# Engineering an antibody Fv against an EfeO-type cupredoxin-like protein

The target is an EfeO-type cupredoxin-like domain-containing protein from Pseudomonadota.

Target sequence: MKKFLLLPLLLSASLPALADTPTFEITIKDHQFNPAHLEIPAHQQVKLVVKNLDDTAEEFEGEDFHAEKVVAGNSQITVLVGPFGPGEFEFFGEFHEDTAQGSLIVK

Starting Fv, with each chain numbered sequentially: VH: QITLKESGPTLVKPTQTLTLTCTFSGFSLSTTGVLYSWIRQPPGKALEWLASIFSSDRTKNNPSLKSRLTVTKDTSKNQVVLTMTNMDPVDTATYYCARTQASSKDLTGLDVWGQGTLVTVSS VL: DIQMTQSPSSLSTSVGDRVTITCRASQGINNFLAWYQQKPGKAPKLLIYATSKLQSGVASRFSGSGSGTDFTFTISSLQPEDVATYFCQQIQERPYTFGQGTKLEIK

Predicted complex (target, then binder):
Amino acid sequence: MKKFLLLPLLLSASLPALADTPTFEITIKDHQFNPAHLEIPAHQQVKLVVKNLDDTAEEFEGEDFHAEKVVAGNSQITVLVGPFGPGEFEFFGEFHEDTAQGSLIVK
Amino acid sequence: QITLKESGPTLVKPTQTLTLTCTFSGFSLSTTGVLYSWIRQPPGKALEWLASIFSSDRTKNNPSLKSRLTVTKDTSKNQVVLTMTNMDPVDTATYYCARTQASSKDLTGLDVWGQGTLVTVSS
Amino acid sequence: DIQMTQSPSSLSTSVGDRVTITCRASQGINNFLAWYQQKPGKAPKLLIYATSKLQSGVASRFSGSGSGTDFTFTISSLQPEDVATYFCQQIQERPYTFGQGTKLEIK
Repeated sequence: MKKFLLLPLLLSASLPALADTPTFEITIKDHQFNPAHLEIPAHQQVKLVVKNLDDTAEEFEGEDFHAEKVVAGNSQITVLVGPFGPGEFEFFGEFHEDTAQGSLIVK
Repeated sequence: QITLKESGPTLVKPTQTLTLTCTFSGFSLSTTGVLYSWIRQPPGKALEWLASIFSSDRTKNNPSLKSRLTVTKDTSKNQVVLTMTNMDPVDTATYYCARTQASSKDLTGLDVWGQGTLVTVSS
Repeated sequence: DIQMTQSPSSLSTSVGDRVTITCRASQGINNFLAWYQQKPGKAPKLLIYATSKLQSGVASRFSGSGSGTDFTFTISSLQPEDVATYFCQQIQERPYTFGQGTKLEIK
């Protein structure tokens, strides 16, 4: 009589610990973004924290990633972006578009 | 003293194109950090935002009307212009122009309004 | 679209009474809410912006409060000249929607 030792395949549905979404910061000062060109990783969602250091309100706009949010003076907002493949995606400040320009550089 | 005044036809026929002009006095359209809006109100009904233009000439349209609306700005004439195509009797309303500023910590809402112009659309 | 629901639709009360009007947004709008007064045959007038900021030249009996989705407009002591329709508006994102209005009358 041979005993078959059936080792149960433990599908460890280890939920990968949900890594926090990578977070990147952009500041607005003197109606300009810093950094104006932000590198973010391809093929994963990221969180952008947009901090407005000016005393006046602004609107953060990124048409290609469907962002459209007002940020009050001396306040901040959070925007979820992606996932995207490699490329460059423009953003700007709607109330001061002539100076408040930038891009996401996805690599 | 900032004033806004709407001008244009008060009677249009169905299918015609409406052109309304908002003329500013006491304020330059070259000012940055400003948004100019067109709002309408059918008789006895709620206000409806139509479209806006920023000092940069970028525009935003109400998605429900987007293909019918064009907003332009002529800084030399201190005028903002709304064009609305394919007018229908349901578009009968008082049309207002108004201003929003981002010149303080908080966006001001529509802080200056024109007196409005009634546009009637009938056959 | 963010829908704005005002309550009540009409209100009749006496001079000197406290008046309260509520506005509910169908999703969060932070503090990007304005209140307008409209008298018959006239353009609307901005009373309050950013939920609670009193517009220059507006009487101090008008006030606003709230956050997120639930907002309140108050007249501390009703005056005869306050007979009007009152509207809320969200300015967080387009379309910049208005409430249907509250018609205020004096008994």

All structures and outcomes here are computed predictions rather than measurements.

## The heavy-chain loops around target F95

Step 1 makes heavy-chain G33S and S56Y, and predicted binding is about the same as for the starting design. In CDR-H1, G33 forms a backbone hydrogen bond with target F95, whereas serine bonds to target H96. In CDR-H2, S56 hydrogen-bonds to target E97, whereas tyrosine lies along the target loop from F95 to D98 and bonds to D98. Heavy-chain A102 also loses contact with target A57. Gains and losses seem to cancel, and the starting design remains the parent, the best design so far, on which each step builds.

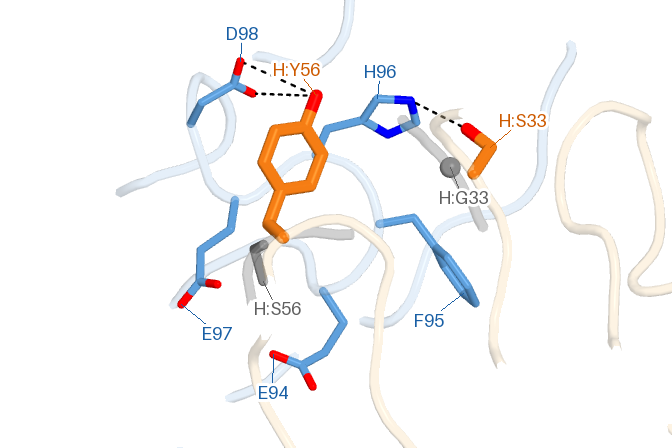
Heavy-chain G33S and S56Y near target E94 to D98, with old side chains in gray, new ones in orange and target residues in blue. Here and below, any dashes link polar atoms that lie close in one sampled model; the text counts only contacts that most of the models share.

Step 2 pairs heavy-chain L35I with F54H, and the predicted effect is strongly negative. In the parent, L35 of CDR-H1 and F54 of CDR-H2 both rest against target F95, and F54 also meets target E94. The variant cannot be placed reliably on the target, so its contacts are unknown. Altered branching and a more polar ring may spoil the nonpolar cover for F95.

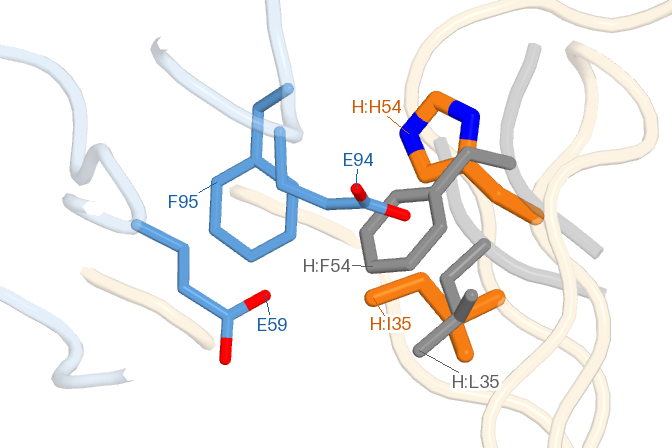
Heavy-chain L35I and F54H near target E59, E94 and F95.

With heavy-chain F54H and S104P, step 3 gives much weaker predicted binding. S104 in CDR-H3 makes a backbone hydrogen bond with target A57, which proline could disturb because it restricts the backbone and lacks an amide hydrogen. No dependable complex emerges, and F54H, shared with step 2, is also a suspect.

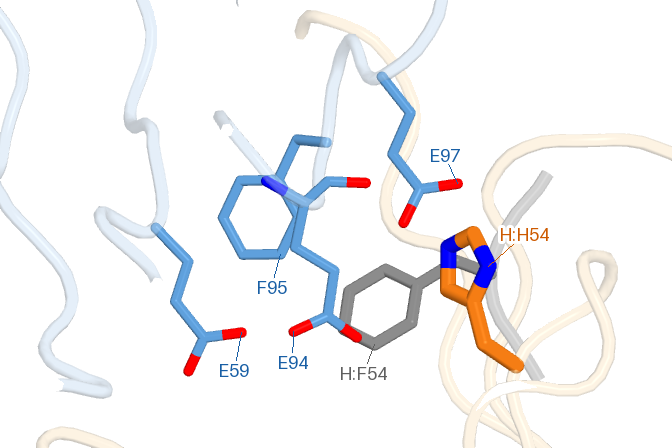
Heavy-chain F54H beside target E94, F95 and E97.

## Target V70, F95 and the acidic patch

Step 4 combines heavy-chain S104G with light-chain F32N, and the variant is far less likely to bind, by the model. F32 in CDR-L1 lies against V70 on a target strand, a nonpolar contact that asparagine is poorly suited to replace. Glycine might also loosen CDR-H3 where it bonds to target A57. The variant's placement is uncertain, and the two effects cannot be separated.

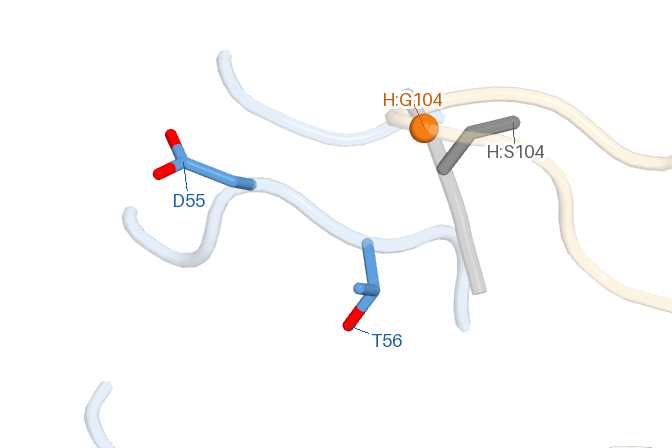
Heavy-chain S104G beside target D55 and T56.

Heavy-chain R58S and S103D have a negative predicted effect in step 5. R58 in CDR-H2 forms salt bridges with target E63 and E94 and lies against target F92 and E97, while S103 only grazes target T56. The new contacts are unresolved, but removing a positive charge and adding a negative one plausibly suits this acidic surface poorly.

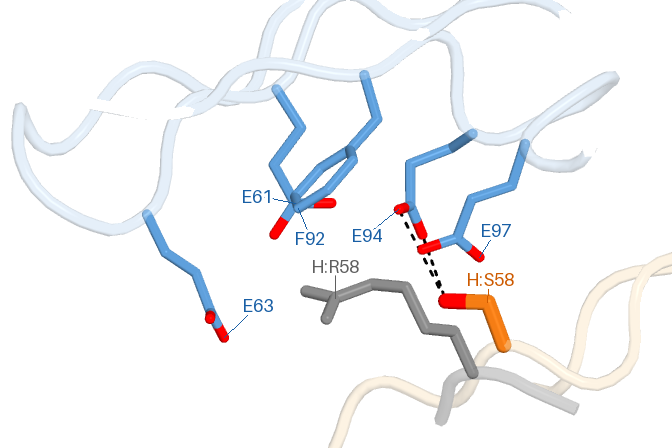
Heavy-chain R58S among target E63, F92, E94 and E97.

Step 6 joins heavy-chain F54H to A102W, and predicted binding is much weaker. The small A102 of CDR-H3 fits against target A57 and F95, where tryptophan may not have room. There is no reliable structure to confirm a clash, and F54H could account for the loss by itself.

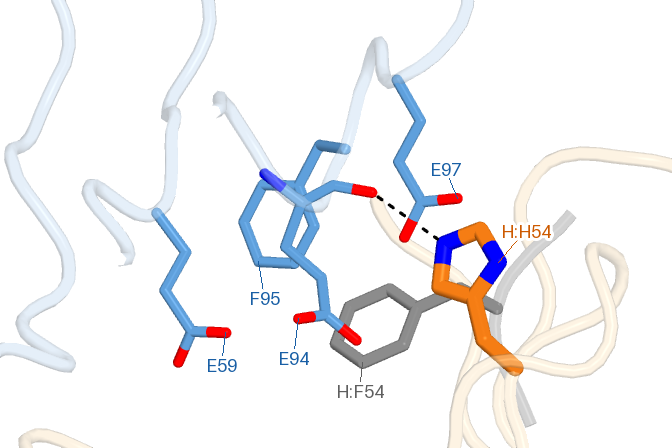
Heavy-chain F54H with target E59, E94, F95 and E97.

In step 7, heavy-chain T32N and L107W make the Fv far less likely to bind, by the model. T32 only brushes target F95 and H96, but L107 in CDR-H3 spans target V70 and F95. Crowding by tryptophan between these nonpolar residues is the likelier cause, although the variant has no well-defined position on the target.

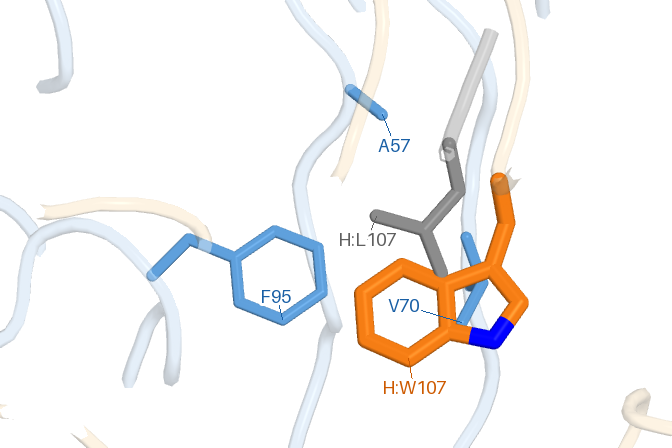
Heavy-chain L107W near target A57, V70 and F95.

Step 8 makes heavy-chain G33E alone, with an essentially neutral predicted effect. Glutamate rests on target H96 and hydrogen-bonds to it, but the backbone bond to target F95 disappears, as does the contact of heavy-chain A102 with target A57. As in step 1, this looks like an even trade, and the parent is kept.

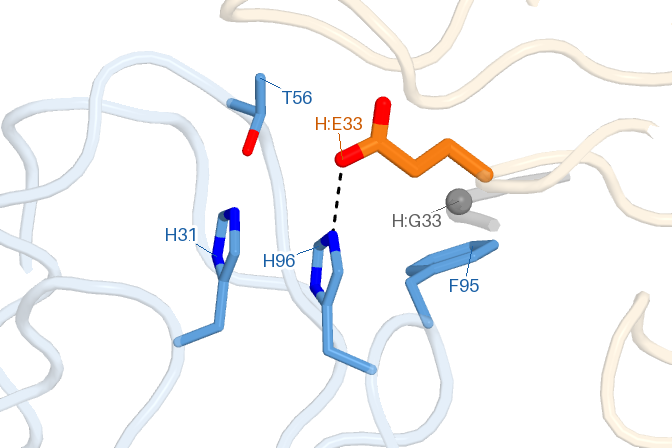
Heavy-chain G33E near target H31, T56, F95 and H96.

Heavy-chain F54R, in step 9, has a strongly negative predicted effect. It replaces the ring that covers target E94 and F95, and the model no longer settles on a complex. Although glutamates lie nearby, a positive charge does not compensate. Together with the histidine variants, this suggests that the site wants a nonpolar ring.

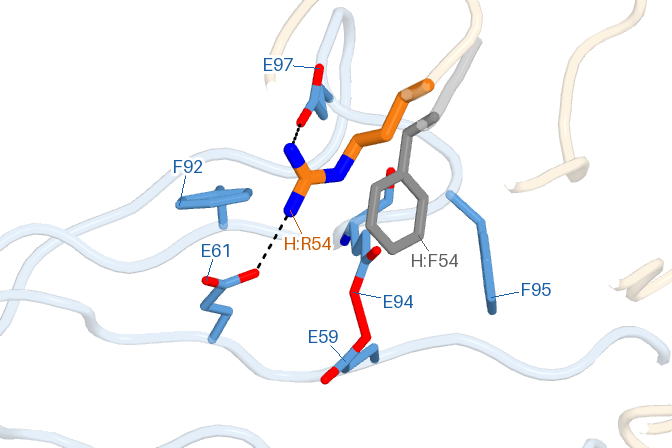
Heavy-chain F54R among target E59, E61, E94 and F95.

Step 10 introduces heavy-chain S104N, and predicted binding hardly changes. Asparagine keeps the hydrogen bond that serine makes with target A57. That bond joins the two backbones, which probably explains why the side chain matters little here.

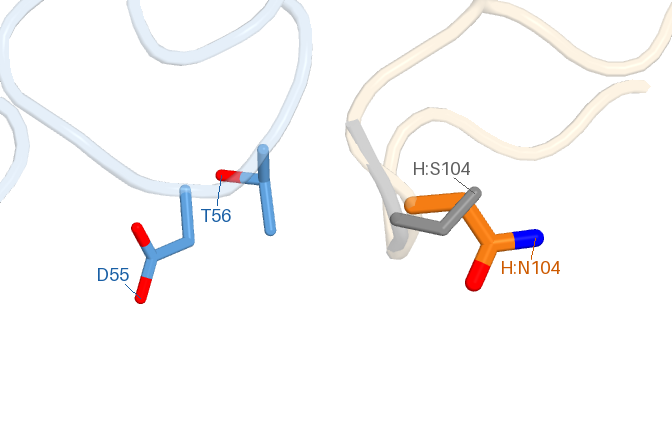
Heavy-chain S104N beside target D55 and T56.

Step 11 combines heavy-chain G33M and R58N, and predicted binding is far weaker. Asparagine cannot reproduce the salt bridges of R58 with target E63 and E94. Since position 33 has accepted serine and glutamate, while both variants lacking R58 lose ground, the arginine is the main suspect. Without a trustworthy structure, methionine is not cleared.

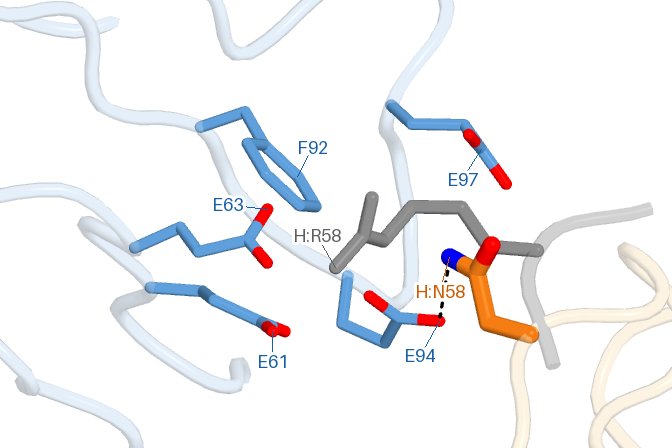
Heavy-chain R58N among target E63, F92, E94 and E97.

## CDR-H3 and its neighbouring loops

Step 12 makes heavy-chain D106Y, still on the starting design, and the predicted effect is strongly positive. D106 in CDR-H3 scarcely reaches target A57 and A72, whereas tyrosine settles against A72. Neighbouring heavy-chain K105 gains a hydrogen bond to the backbone of target G73. The benefit may come from covering a nonpolar spot, from removing a negative charge near an acidic target, or from both. This variant becomes the parent.

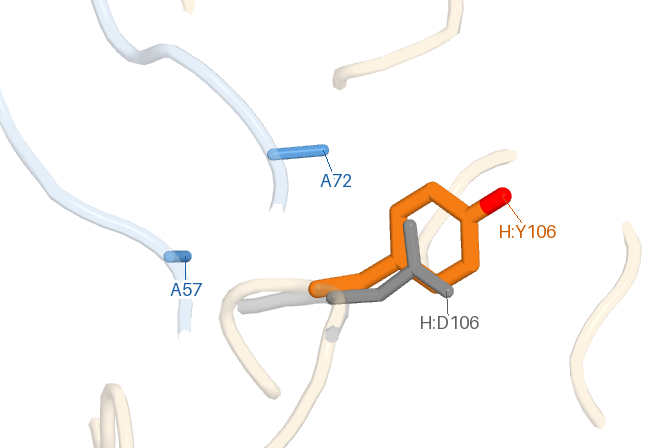
Heavy-chain D106Y near target A57 and A72.

Step 13 adds heavy-chain G33E and S104G, leaving the Fv about as likely to bind, by the model. G33 only skims target F95 and H96 in this parent, and glutamate adds packing and a hydrogen bond to H96. G104 keeps the backbone bond to target A57. Heavy-chain K60 shifts a salt bridge from target E59 to E63, and light-chain R94 takes up E59. However, K60 loses contact with target E94, and heavy-chain A102 with target A57. Neither mutation is carried forward from this step.

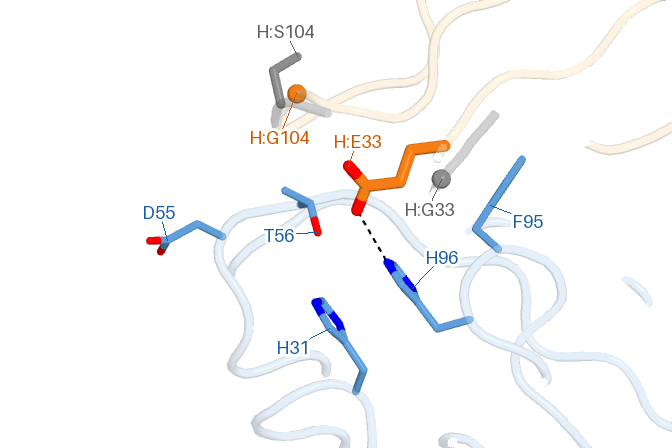
Heavy-chain G33E and S104G with target D55, T56, F95 and H96.

Heavy-chain S56D gives much weaker predicted binding in step 14. The serine hydroxyl hydrogen-bonds to target E97, whereas aspartate would set one carboxylate against another. Repulsion is a reasonable inference, though the variant's contacts cannot be modelled reliably. It also fits the tolerance of uncharged tyrosine in step 1.

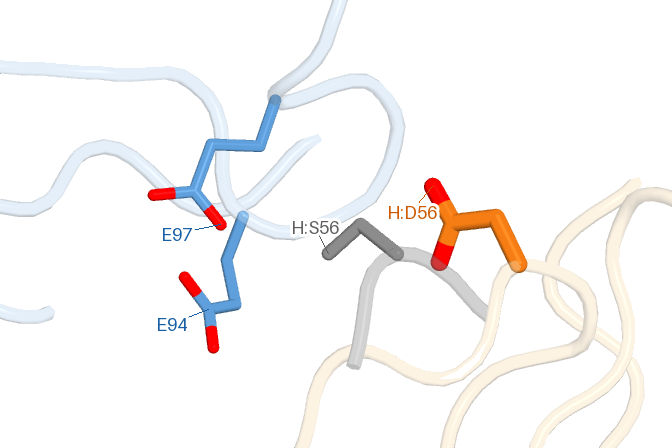
Heavy-chain S56D beside target E94 and E97.

Step 15 pairs heavy-chain A102V with light-chain F32N, and the predicted effect is sharply negative. Valine keeps the contact with target F95 but loses A57, and asparagine keeps target V70 but loses V71. The disturbance spreads: heavy-chain L35 leaves target F95, and heavy-chain K105 loses hydrogen bonds to the backbone of target D55 and G73. Both variants carrying F32N fare badly, but neither isolates it.

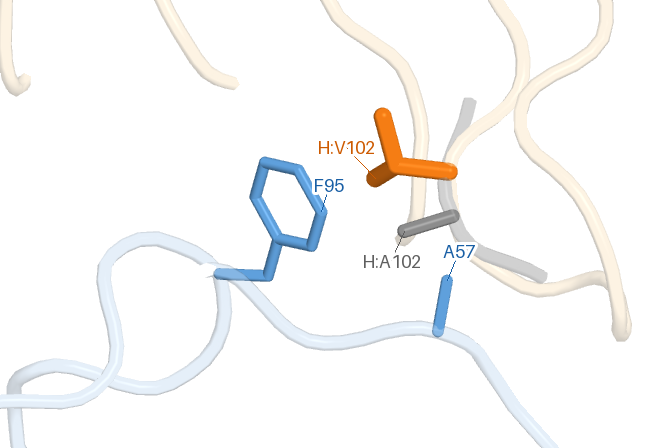
Heavy-chain A102V near target A57 and F95.

## The edges of the interface

In step 16, heavy-chain G33E and light-chain N30Q make predicted binding stronger. E33 again engages target H96, with the same changes at heavy-chain K60 and A102 as in step 13. In CDR-L1, N30 has no consistent partner, but the longer glutamine reaches the backbone of target Q76 and forms a hydrogen bond. Light-chain Q92 and E93 also gain contacts with target V70 and K69, respectively. The earlier neutral results with G33E point toward N30Q, although it is not tested alone. Both mutations join D106Y in the parent.

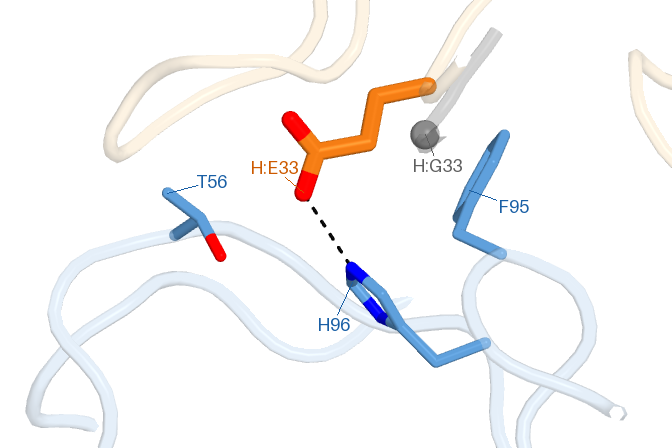
Heavy-chain G33E near target T56, F95 and H96.

Step 17 makes heavy-chain S103N, and the predicted effect is negligible. Serine and asparagine alike only graze target T56, so the interface gains nothing evident and the parent stands.

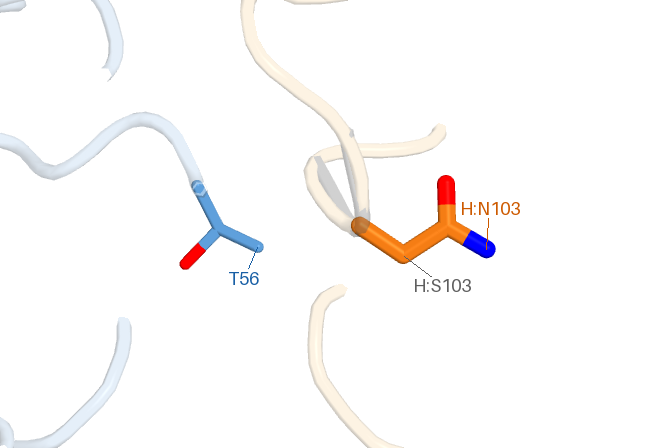
Heavy-chain S103N beside target T56.

Step 18 combines heavy-chain S104G with light-chain Y96V, and the variant is more likely to bind, by the model. Glycine preserves the backbone bond to target A57. Y96 in CDR-L3 lightly touches target E59, while valine has no persistent contact, and light-chain R94 stops resting against target E68. These contacts do not explain the gain, and neither mutation can take sole credit. Both are kept.

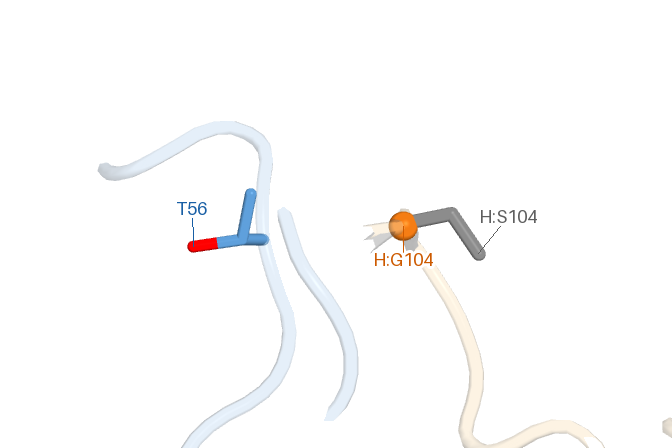
Heavy-chain S104G beside target T56.

## The whole interface

The best design carries heavy-chain G33E, S104G and D106Y with light-chain N30Q and Y96V. Its predicted binding is much stronger than that of the starting Fv, and its interface is modelled with confidence.

Best design: VH: QITLKESGPTLVKPTQTLTLTCTFSGFSLSTTEVLYSWIRQPPGKALEWLASIFSSDRTKNNPSLKSRLTVTKDTSKNQVVLTMTNMDPVDTATYYCARTQASGKYLTGLDVWGQGTLVTVSS VL: DIQMTQSPSSLSTSVGDRVTITCRASQGIQNFLAWYQQKPGKAPKLLIYATSKLQSGVASRFSGSGSGTDFTFTISSLQPEDVATYFCQQIQERPVTFGQGTKLEIK

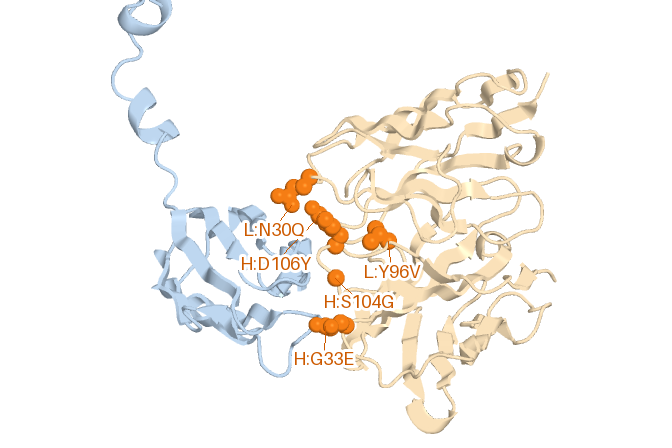
The whole complex, with the target in pale blue, the Fv in pale orange and the side chains that differ from the start as orange spheres.

The predictions favor a nonpolar core around target F95, built from heavy-chain L35, F54, a small A102 and L107. A second patch covers target V70 to A72 with light-chain F32 and heavy-chain Y106, the one mutation that gives a large predicted gain by itself.

Beside this core, the favored designs meet the target's glutamates with positive side chains at heavy-chain R58 and K60 and light-chain R94, and keep heavy-chain position 56 uncharged. Heavy-chain positions 104 and 105 bond through the backbone, with serine, asparagine or glycine accepted at 104. Polar residues line the rim: heavy-chain E33 meets target H96, and light-chain Q30, Q92 and E93 meet target Q76, V70 and K69.

The clearest things to avoid are arginine at heavy-chain 54 and aspartate at heavy-chain 56. From paired mutations, and so less certainly, the predictions also disfavor replacing heavy-chain R58 or light-chain F32 with small polar residues and, in the heavy chain, histidine at 54, proline at 104 and added bulk at 102 or 107.